# Nanobody substitutions against the bacterial toxin HicA

Target, the HicA toxin of a toxin-antitoxin system: MDKRSVEKGLQKKGFVKDGGDHHYFVYFSMEGKKTPVKTKTSHGSSKYKTLGAPLIAQMARQCKLTKQEFTDLIECPLSQKKYEEQLLDQEII

Starting nanobody, numbered sequentially along the chain: QVQLVESGGALVQPGGSLRLSCAASGFTSGFHGARWYRQAPGKEREWVAGMTGDDGVTSYEDSVKGRFTISRDDARNTVYLQMNSLKPEDTAVYYCNVINERIYWGQGTQVTVSS

This is the structural model for those sequences.
């Protein structure tokens, strides 16, 4: 998956870039609460434009999603509202 | 560099209305969602209203539901908070935040509901 597209997709779904020296994104709820759900799009080298399958799988786990659900989150079939409902149902938030 | 400028705060009587504006600049692709917060003297900053970036779903803190409306104008890169039926307990500095950036707190805009 394209790194820039993944980062924009996360932001569209309520993830906020955290101020660290890595590309960390923290999910803020629809009510504006910082949640414990966070992920990162790169670890180590920043020159790759594409995120490989292992990193995508890791990001999906960090977002509390299957790999397919993570793809749906980024590519828009999974809305932020539905994502948040899933997190609430799992009592993660 | 992203800049957020809140405006529209004023002194109003109870039952009055105000519209707050949050003008944003420095974004490369527009808004990905927005929130309004407020902070009364001696209290913690609290969330008031939000709008999702993907399908524009709005949500409100219970005490403002039905009185406040969040909206946006993508052509102007501006987020609004329409505040109706204002009460003295709405007195606070109001801040906006846009989802696709780090959380920064600007100077805000003062709303004072007299009495």
């Amino acid at each position: 998956m394209d790194k820039r597209s993944v980062e924009k997709g996360l932001q569209k779904k309520g993830f906020v870039k955290d101020g660290g020296d890595h590309h960390y994104f923290v999910y803020f709820s629809m009510e504006g609460k910082k949640t414990p759900v966070k992920t990162k799009t790169s670890h180590g080298s920043s020159k790759y434009k594409t995120l490989g399958a292992p990193l995508i799988a890791q990001m999906a786990r960090q977002c509390k999603l299957t790999k397919q659900e993570f793809t749906d989150l980024i590519e828009c079939p999974l809305s932020q509202k539905k994502y948040e409902e899933q997190l609430l149902d799992q009592e993660i938030i | 560099q992203v800049q957020l400028v809140e405006s529209g705060g004023a002194l109003v009587q109870p039952g009055g209305s105000l519209r707050l504006s949050c003008a944003a600049s420095g974004f490369t692709s527009g808004f990905h969602g927005a929130r309004w917060y407020r902070q009364a003297p001696g209290k913690e900053r609290e969330w008031v209203a939000g709008m999702t970036g993907d399908d524009g779903v709005t949500s409100y803190e219970d005490s403002v539901k039905g009185r406040f409306t969040i909206s946006r104008d993508d052509a102007r890169n501006t987020v609004y908070l329409q505040m109706n039926s204002l009460k003295p307990e709405d007195t606070a500095v109001y801040y906006c935040n846009v989802i696709n950036e780090r959380i920064y707190w600007g100077q805000g805009t003062q709303v004072t509901v007299s009495s």

Every structure and binding outcome here was predicted by computation, and nothing was measured.

## 1. D54Y

D54Y in CDR2 ranked far lower than the starting design. Asp54 had packed against the target's Lys12 and Lys13, formed a salt bridge with Lys13, and hydrogen-bonded to the backbones of Lys12 and Gln80. With tyrosine, no reliable complex was predicted, probably because a bulky neutral ring could not replace a compact carboxylate. The starting design remained the parent sequence.

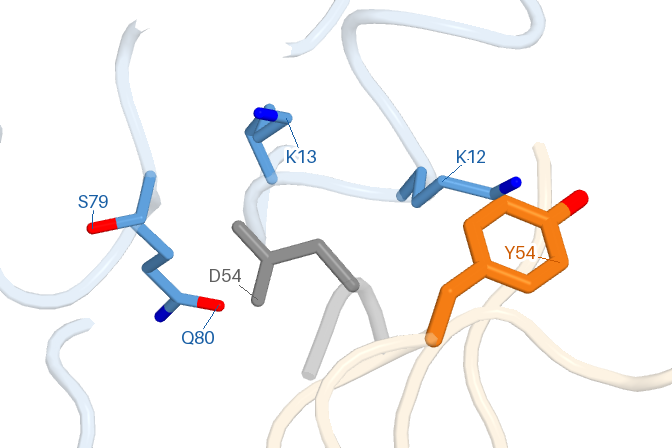
D54Y overlaid on the parent's pose, with the old side chain gray, the new one orange, and target residues Lys12, Lys13, Ser79 and Gln80 blue. These views use one predicted model apiece and draw its polar contacts as dashes; the text goes by what most predictions agree on, which may be fewer bonds.

## 2. N100Y

Computed binding went down with N100Y in CDR3, and the substitution was dropped. Asn100 had made a backbone hydrogen bond to the target's Gln11, whereas the candidate had no dependable binding mode. Tyrosine could in principle make the same bond, so its bulk may have disturbed the loop.

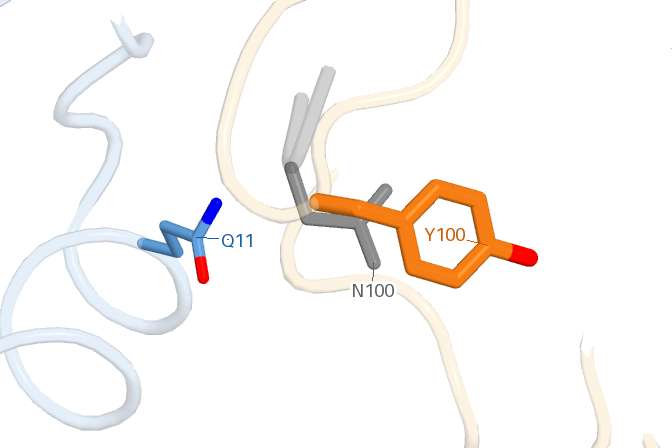
N100Y overlaid on the parent's pose beside target Gln11.

## 3. V57T and I99V

The pair V57T (CDR2) and I99V (CDR3) ranked higher and became the parent sequence. Thr57, like the valine before it, only grazed the target's Met30 and Lys81. Ile99 had packed against target Gly14 and Val16, while the shorter Val99 just brushed Val16. These contacts did not explain the gain, and neither substitution could be credited alone.

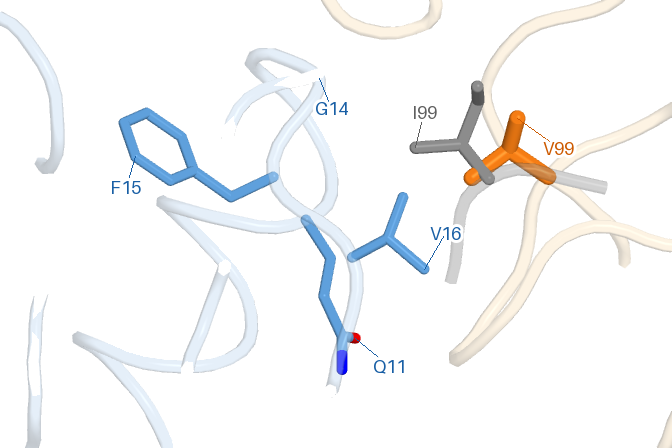
I99V with target Gln11, Gly14, Phe15 and Val16.

## 4. R35M

R35M in CDR1 was expected to reduce affinity sharply and was discarded. In the parent sequence, Arg35 hydrogen-bonded to the backbones of Ser29 and Met30 and rested against Gly32, all in one target loop. Methionine is also long and flexible but has no side-chain hydrogen-bond donor, which likely explained why the candidate could not be placed with confidence.

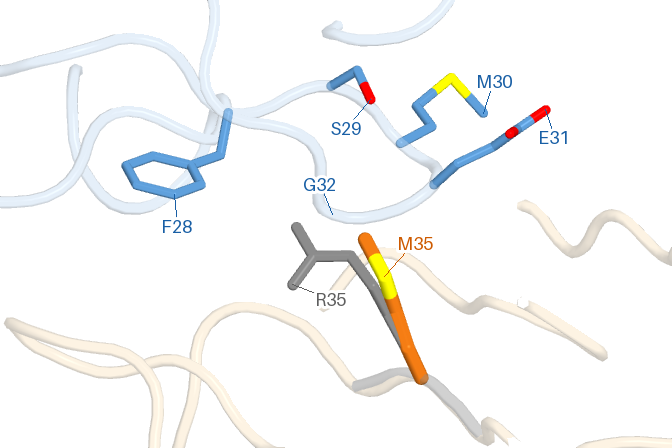
R35M overlaid on the parent's pose beside target residues Phe28 to Gly32.

## 5. G53E

With G53E in CDR2, the modelled interaction became much weaker, so Gly53 stayed. The glycine had made only marginal contact with the target's Lys12 and Gln80, yet glutamate left the binding mode uncertain. An acid near a lysine might look attractive, but this position probably needed glycine's small size or backbone freedom.

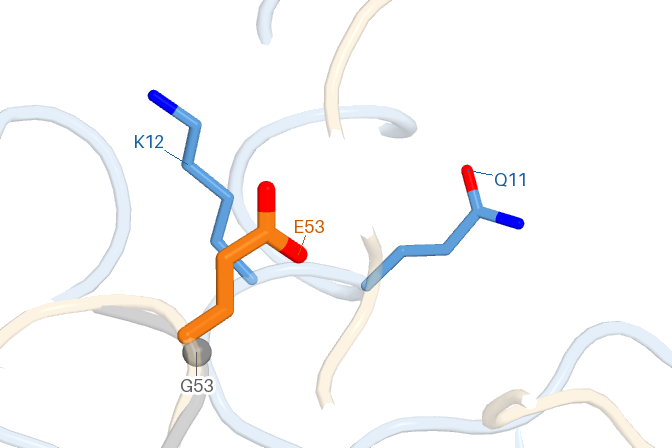
G53E with target Gln11 and Lys12.

## 6. D54Y and I103A

Combining D54Y with I103A in CDR3 ranked far lower, and neither was kept. Tyrosine again removed the carboxylate that paired with target Lys13, while alanine cut back a side chain that had packed on the target's strand residues Val16 and Phe28. No convincing complex emerged. Since D54Y had been very damaging alone, the cost of I103A remained unknown.

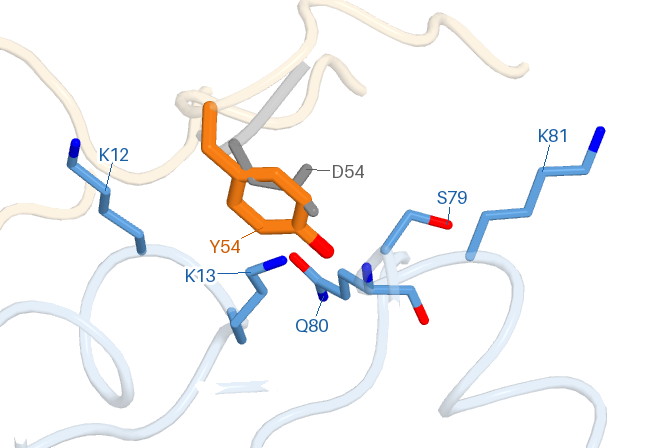
D54Y overlaid on the parent's pose near target Lys12, Lys13, Gln80 and Lys81.

## 7. D54E

Computed binding fell steeply with D54E, leaving the parent sequence unchanged. Glutamate kept the negative charge and added only one methylene, but the candidate had no reliable pose. Charge alone was therefore not enough, and aspartate's shorter reach probably let it satisfy target Lys13 and the Gln80 backbone together.

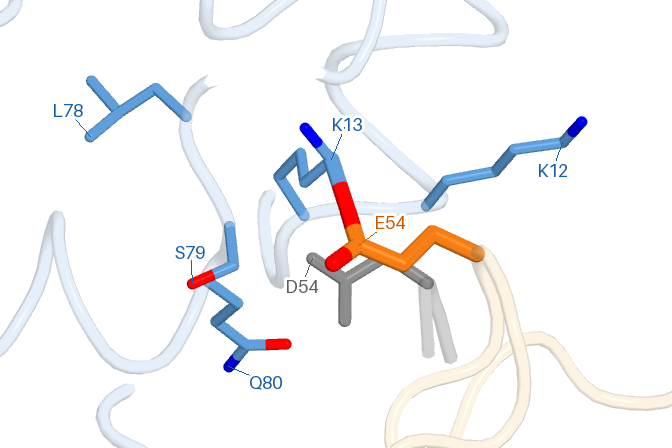
D54E with target Lys12, Lys13, Leu78, Ser79 and Gln80.

## 8. H32Y

H32Y in CDR1 was expected to enhance affinity and was carried forward. His32 had packed against Gln11 and Lys12 on a target helix. Tyr32 kept both contacts and also reached Lys8, one turn away. The longer aromatic side chain plausibly covered more of the hydrocarbon stems of these residues.

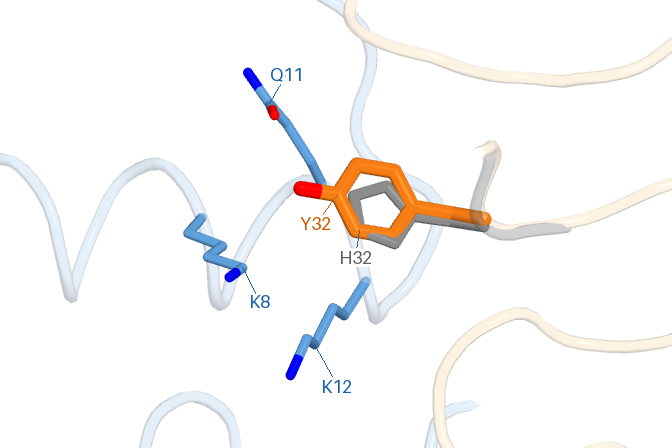
H32Y with target Lys8, Gln11 and Lys12.

## 9. Y32R

The modelled interaction weakened greatly with Y32R, and tyrosine was retained. Where Tyr32 had lain against the target's Lys8, Gln11 and Lys12, arginine gave no trustworthy arrangement. It removed the ring shared by histidine and tyrosine and brought a positive charge toward two lysines, either of which could have been responsible.

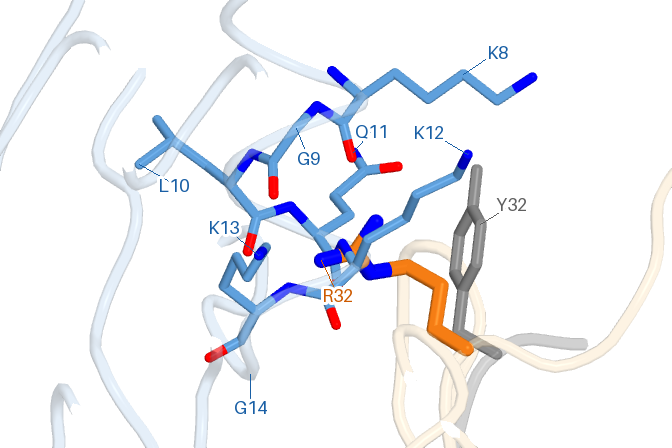
Y32R overlaid on the parent's pose beside target residues Lys8 to Gly14.

## 10. T52I and G53A

The neighbouring CDR2 substitutions T52I and G53A ranked far lower and were set aside. Thr52 had packed on the target's Met30 and Gln80, with Gly53 lying lightly against Lys12 and Gln80. The candidate's placement was unresolved. Added bulk just before Asp54 may have crowded the loop, but the two effects could not be separated.

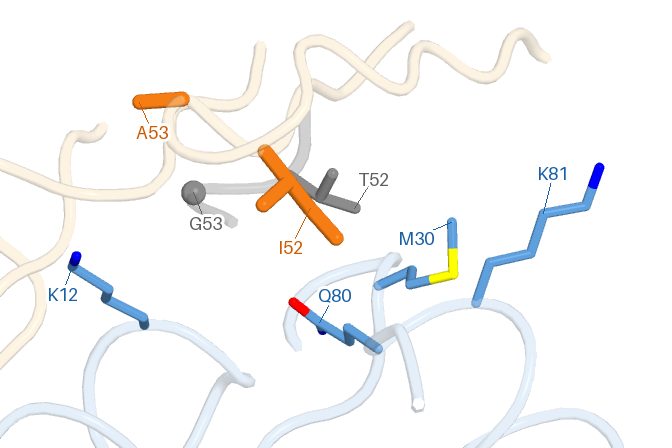
T52I and G53A overlaid on the parent's pose near target Lys12, Met30, Gln80 and Lys81.

## 11. V99N

Computed binding went up with V99N in CDR3, and this candidate became the parent sequence. Val99 had scarcely reached target Val16, whereas Asn99 hydrogen-bonded to the backbone of the strand residue Phe15. The nanobody's Glu101 also gained a backbone hydrogen bond to target Gln11. A small amide seemed to suit this accessible backbone better than a loosely packed hydrophobic group.

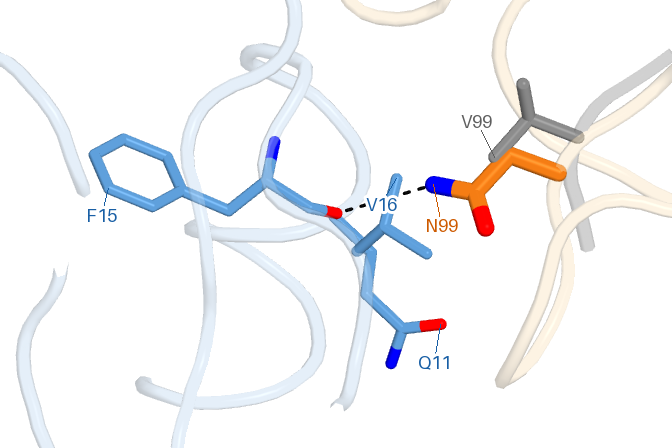
V99N with target Gln11, Phe15 and Val16.

## 12. S59I

S59I in CDR2 left the ranking essentially unchanged and was not adopted. Ser59 had only skimmed the target's Met30, and Ile59 packed against it. Although isoleucine and methionine are natural hydrophobic partners, the added contact brought no clear predicted benefit.

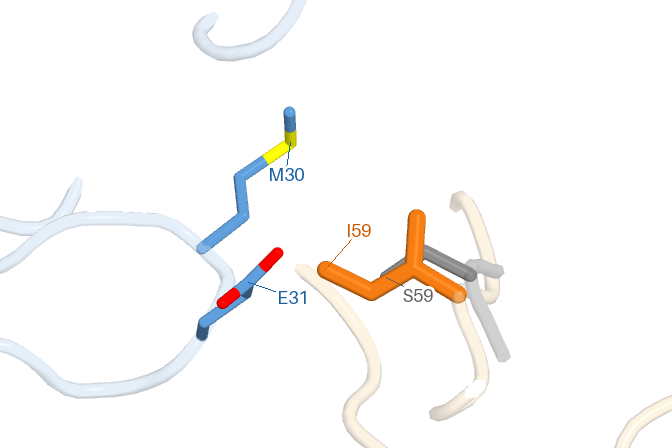
S59I with target Met30 and Glu31.

## 13. D54W

D54W was expected to reduce affinity severely, so Asp54 was kept. The large, neutral indole could not reproduce the salt bridge to target Lys13, and no credible complex was found. Together with tyrosine and glutamate, it suggested that the site between the target's Lys13 and Gln80 called for a side chain both short and acidic.

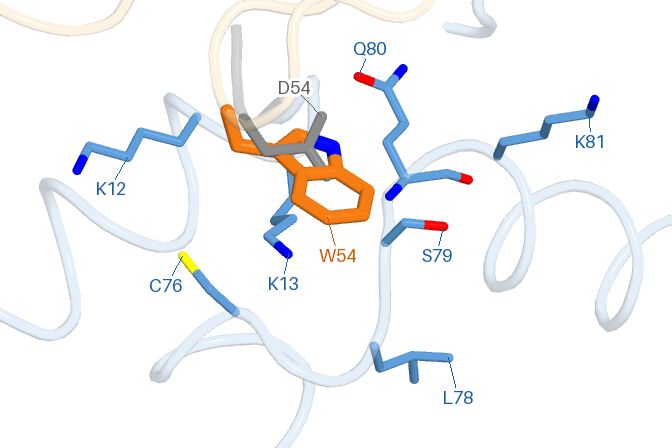
D54W overlaid on the parent's pose near target Lys12, Lys13, Ser79 and Gln80.

## 14. G53N

The G53N candidate ranked lower and was passed over. Asn53 still grazed target Lys12 but no longer reached Gln80. Next door, the nanobody's Asp54 lost both its packing and its backbone-to-backbone hydrogen bond with Lys12, and a new hydrogen bond from Glu101 to target Gln11 did not compensate. Glycine's role thus appeared to be letting Asp54 sit closely against the helix.

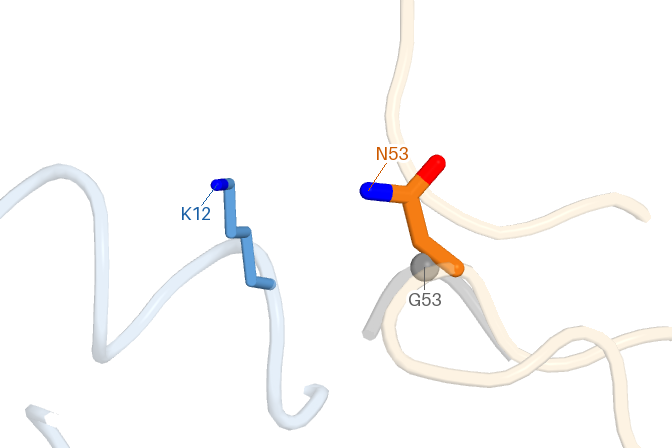
G53N with target Lys12.

## 15. G53N and D54V

Pairing G53N with D54V made the modelled interaction far weaker, and both were rejected. G53N alone had still given a defined complex on the same parent sequence, whereas this candidate did not, which pointed to valine for the further loss. Valine is small, but its side chain could neither pair with target Lys13 nor hydrogen-bond to the Gln80 backbone.

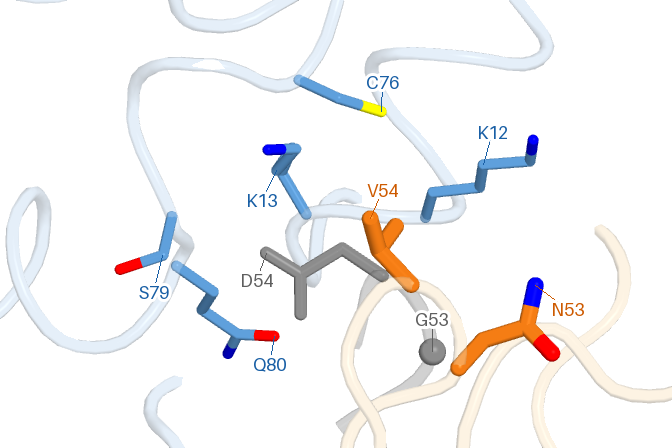
G53N and D54V overlaid on the parent's pose near target Lys12, Lys13, Ser79 and Gln80.

## 16. T52S and D55L

Computed binding declined with T52S and D55L, both in CDR2, and the parent sequence stood. Without threonine's methyl group, Ser52 made only faint contact with the target's Met30 and Gln80. Leu55 brushed target Ser79 much as Asp55 had. Looser packing was a plausible cause, though the loss of a negative charge near a lysine-rich surface may also have mattered.

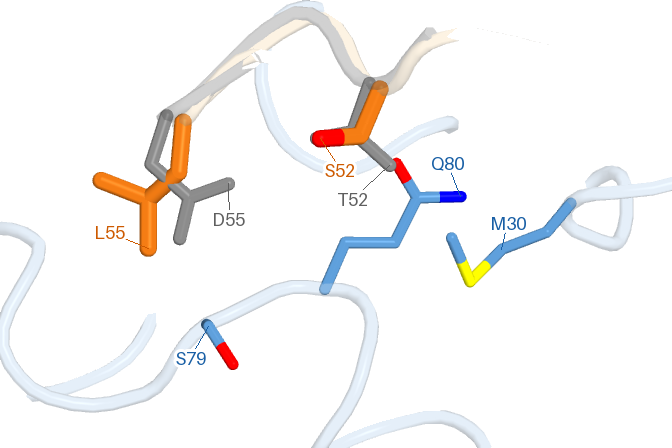
T52S and D55L with target Met30, Ser79 and Gln80.

## 17. N99F and N100D

In CDR3, N99F with N100D ranked lower and was not carried forward. Phe99 gave up the hydrogen bond to the target's Phe15 backbone for glancing contacts with Gln11 and Gly14. Asn100 had only lightly touched Gln11 in this parent sequence, and Asp100 stayed similarly peripheral, near Gln11 and Phe15. The nanobody's Glu101 also lost its backbone hydrogen bond to Gln11. Both bonds gained with V99N were therefore gone, a likely explanation, although Asp100 may have contributed.

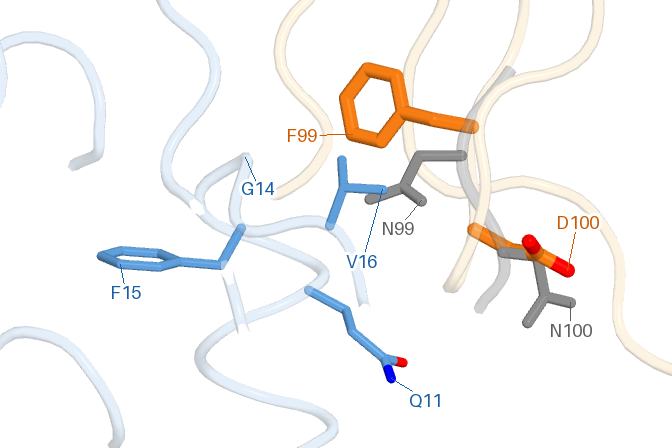
N99F and N100D with target Gln11, Gly14, Phe15 and Val16.

## 18. T52I and G53A

Applied again, now to the parent sequence containing Asn99, T52I and G53A were expected to reduce affinity greatly and were discarded. This time the contacts could be examined. Ile52 packed on target Met30 and Gln80 as threonine had, while Ala53 grazed only Lys12, and the nanobody's Asp54 lost its packing on Lys12. That echoed G53N and suggested a displaced loop, but it neither isolated Ala53 nor fully explained so large a drop.

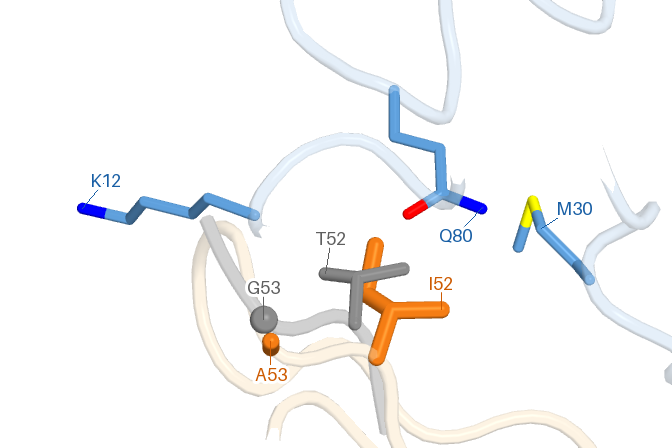
T52I and G53A with target Lys12, Met30 and Gln80.

## Final design and the target's preferences

The best design was candidate 11, which carried H32Y, V57T and I99N (reached through valine). It ranked far higher than the start and had a confidently predicted interface.

Final sequence: QVQLVESGGALVQPGGSLRLSCAASGFTSGFYGARWYRQAPGKEREWVAGMTGDDGTTSYEDSVKGRFTISRDDARNTVYLQMNSLKPEDTAVYYCNVNNERIYWGQGTQVTVSS

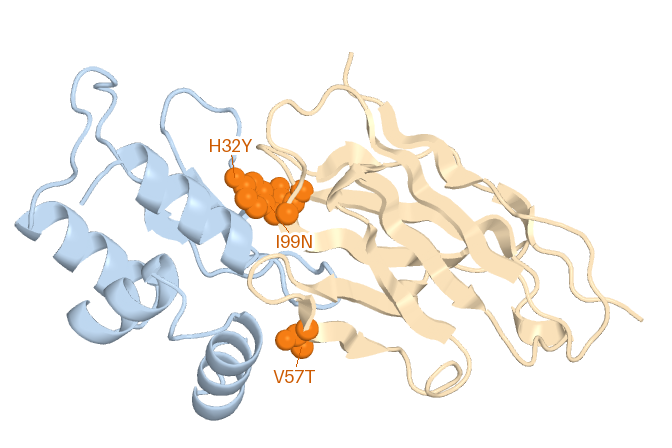
The whole final complex, with the target pale blue, the nanobody pale orange, and side chains that differ from the start as orange spheres.

The predictions favored a short acid at nanobody position 54, where aspartate engaged the target's Lys12, Lys13 and Gln80, preceded by Gly53 and by Thr52 against target Met30 and Gln80. In CDR1, they favored an aromatic Tyr32 along the target's Lys8, Gln11 and Lys12, and Arg35 as a hydrogen-bond donor to the Ser29 and Met30 backbones. In CDR3, they favored a small amide, Asn99, against the target's Phe15 backbone.

Other nanobody residues supported the modelled interface but were never varied alone. Glu101 bonded to target Gln11 and formed a salt bridge with Lys17, and hydrophobic Ile103 packed on target Val16 and Phe28. In the framework, Trp47 packed on target Glu31 while Tyr37 hydrogen-bonded to its backbone.

The predictions argued against replacing Asp54, even with glutamate, and against adding a side chain at position 53. They also disfavored arginine at position 32, methionine at 35 and tyrosine at 100, while extra hydrophobic contact at position 59 made no clear difference.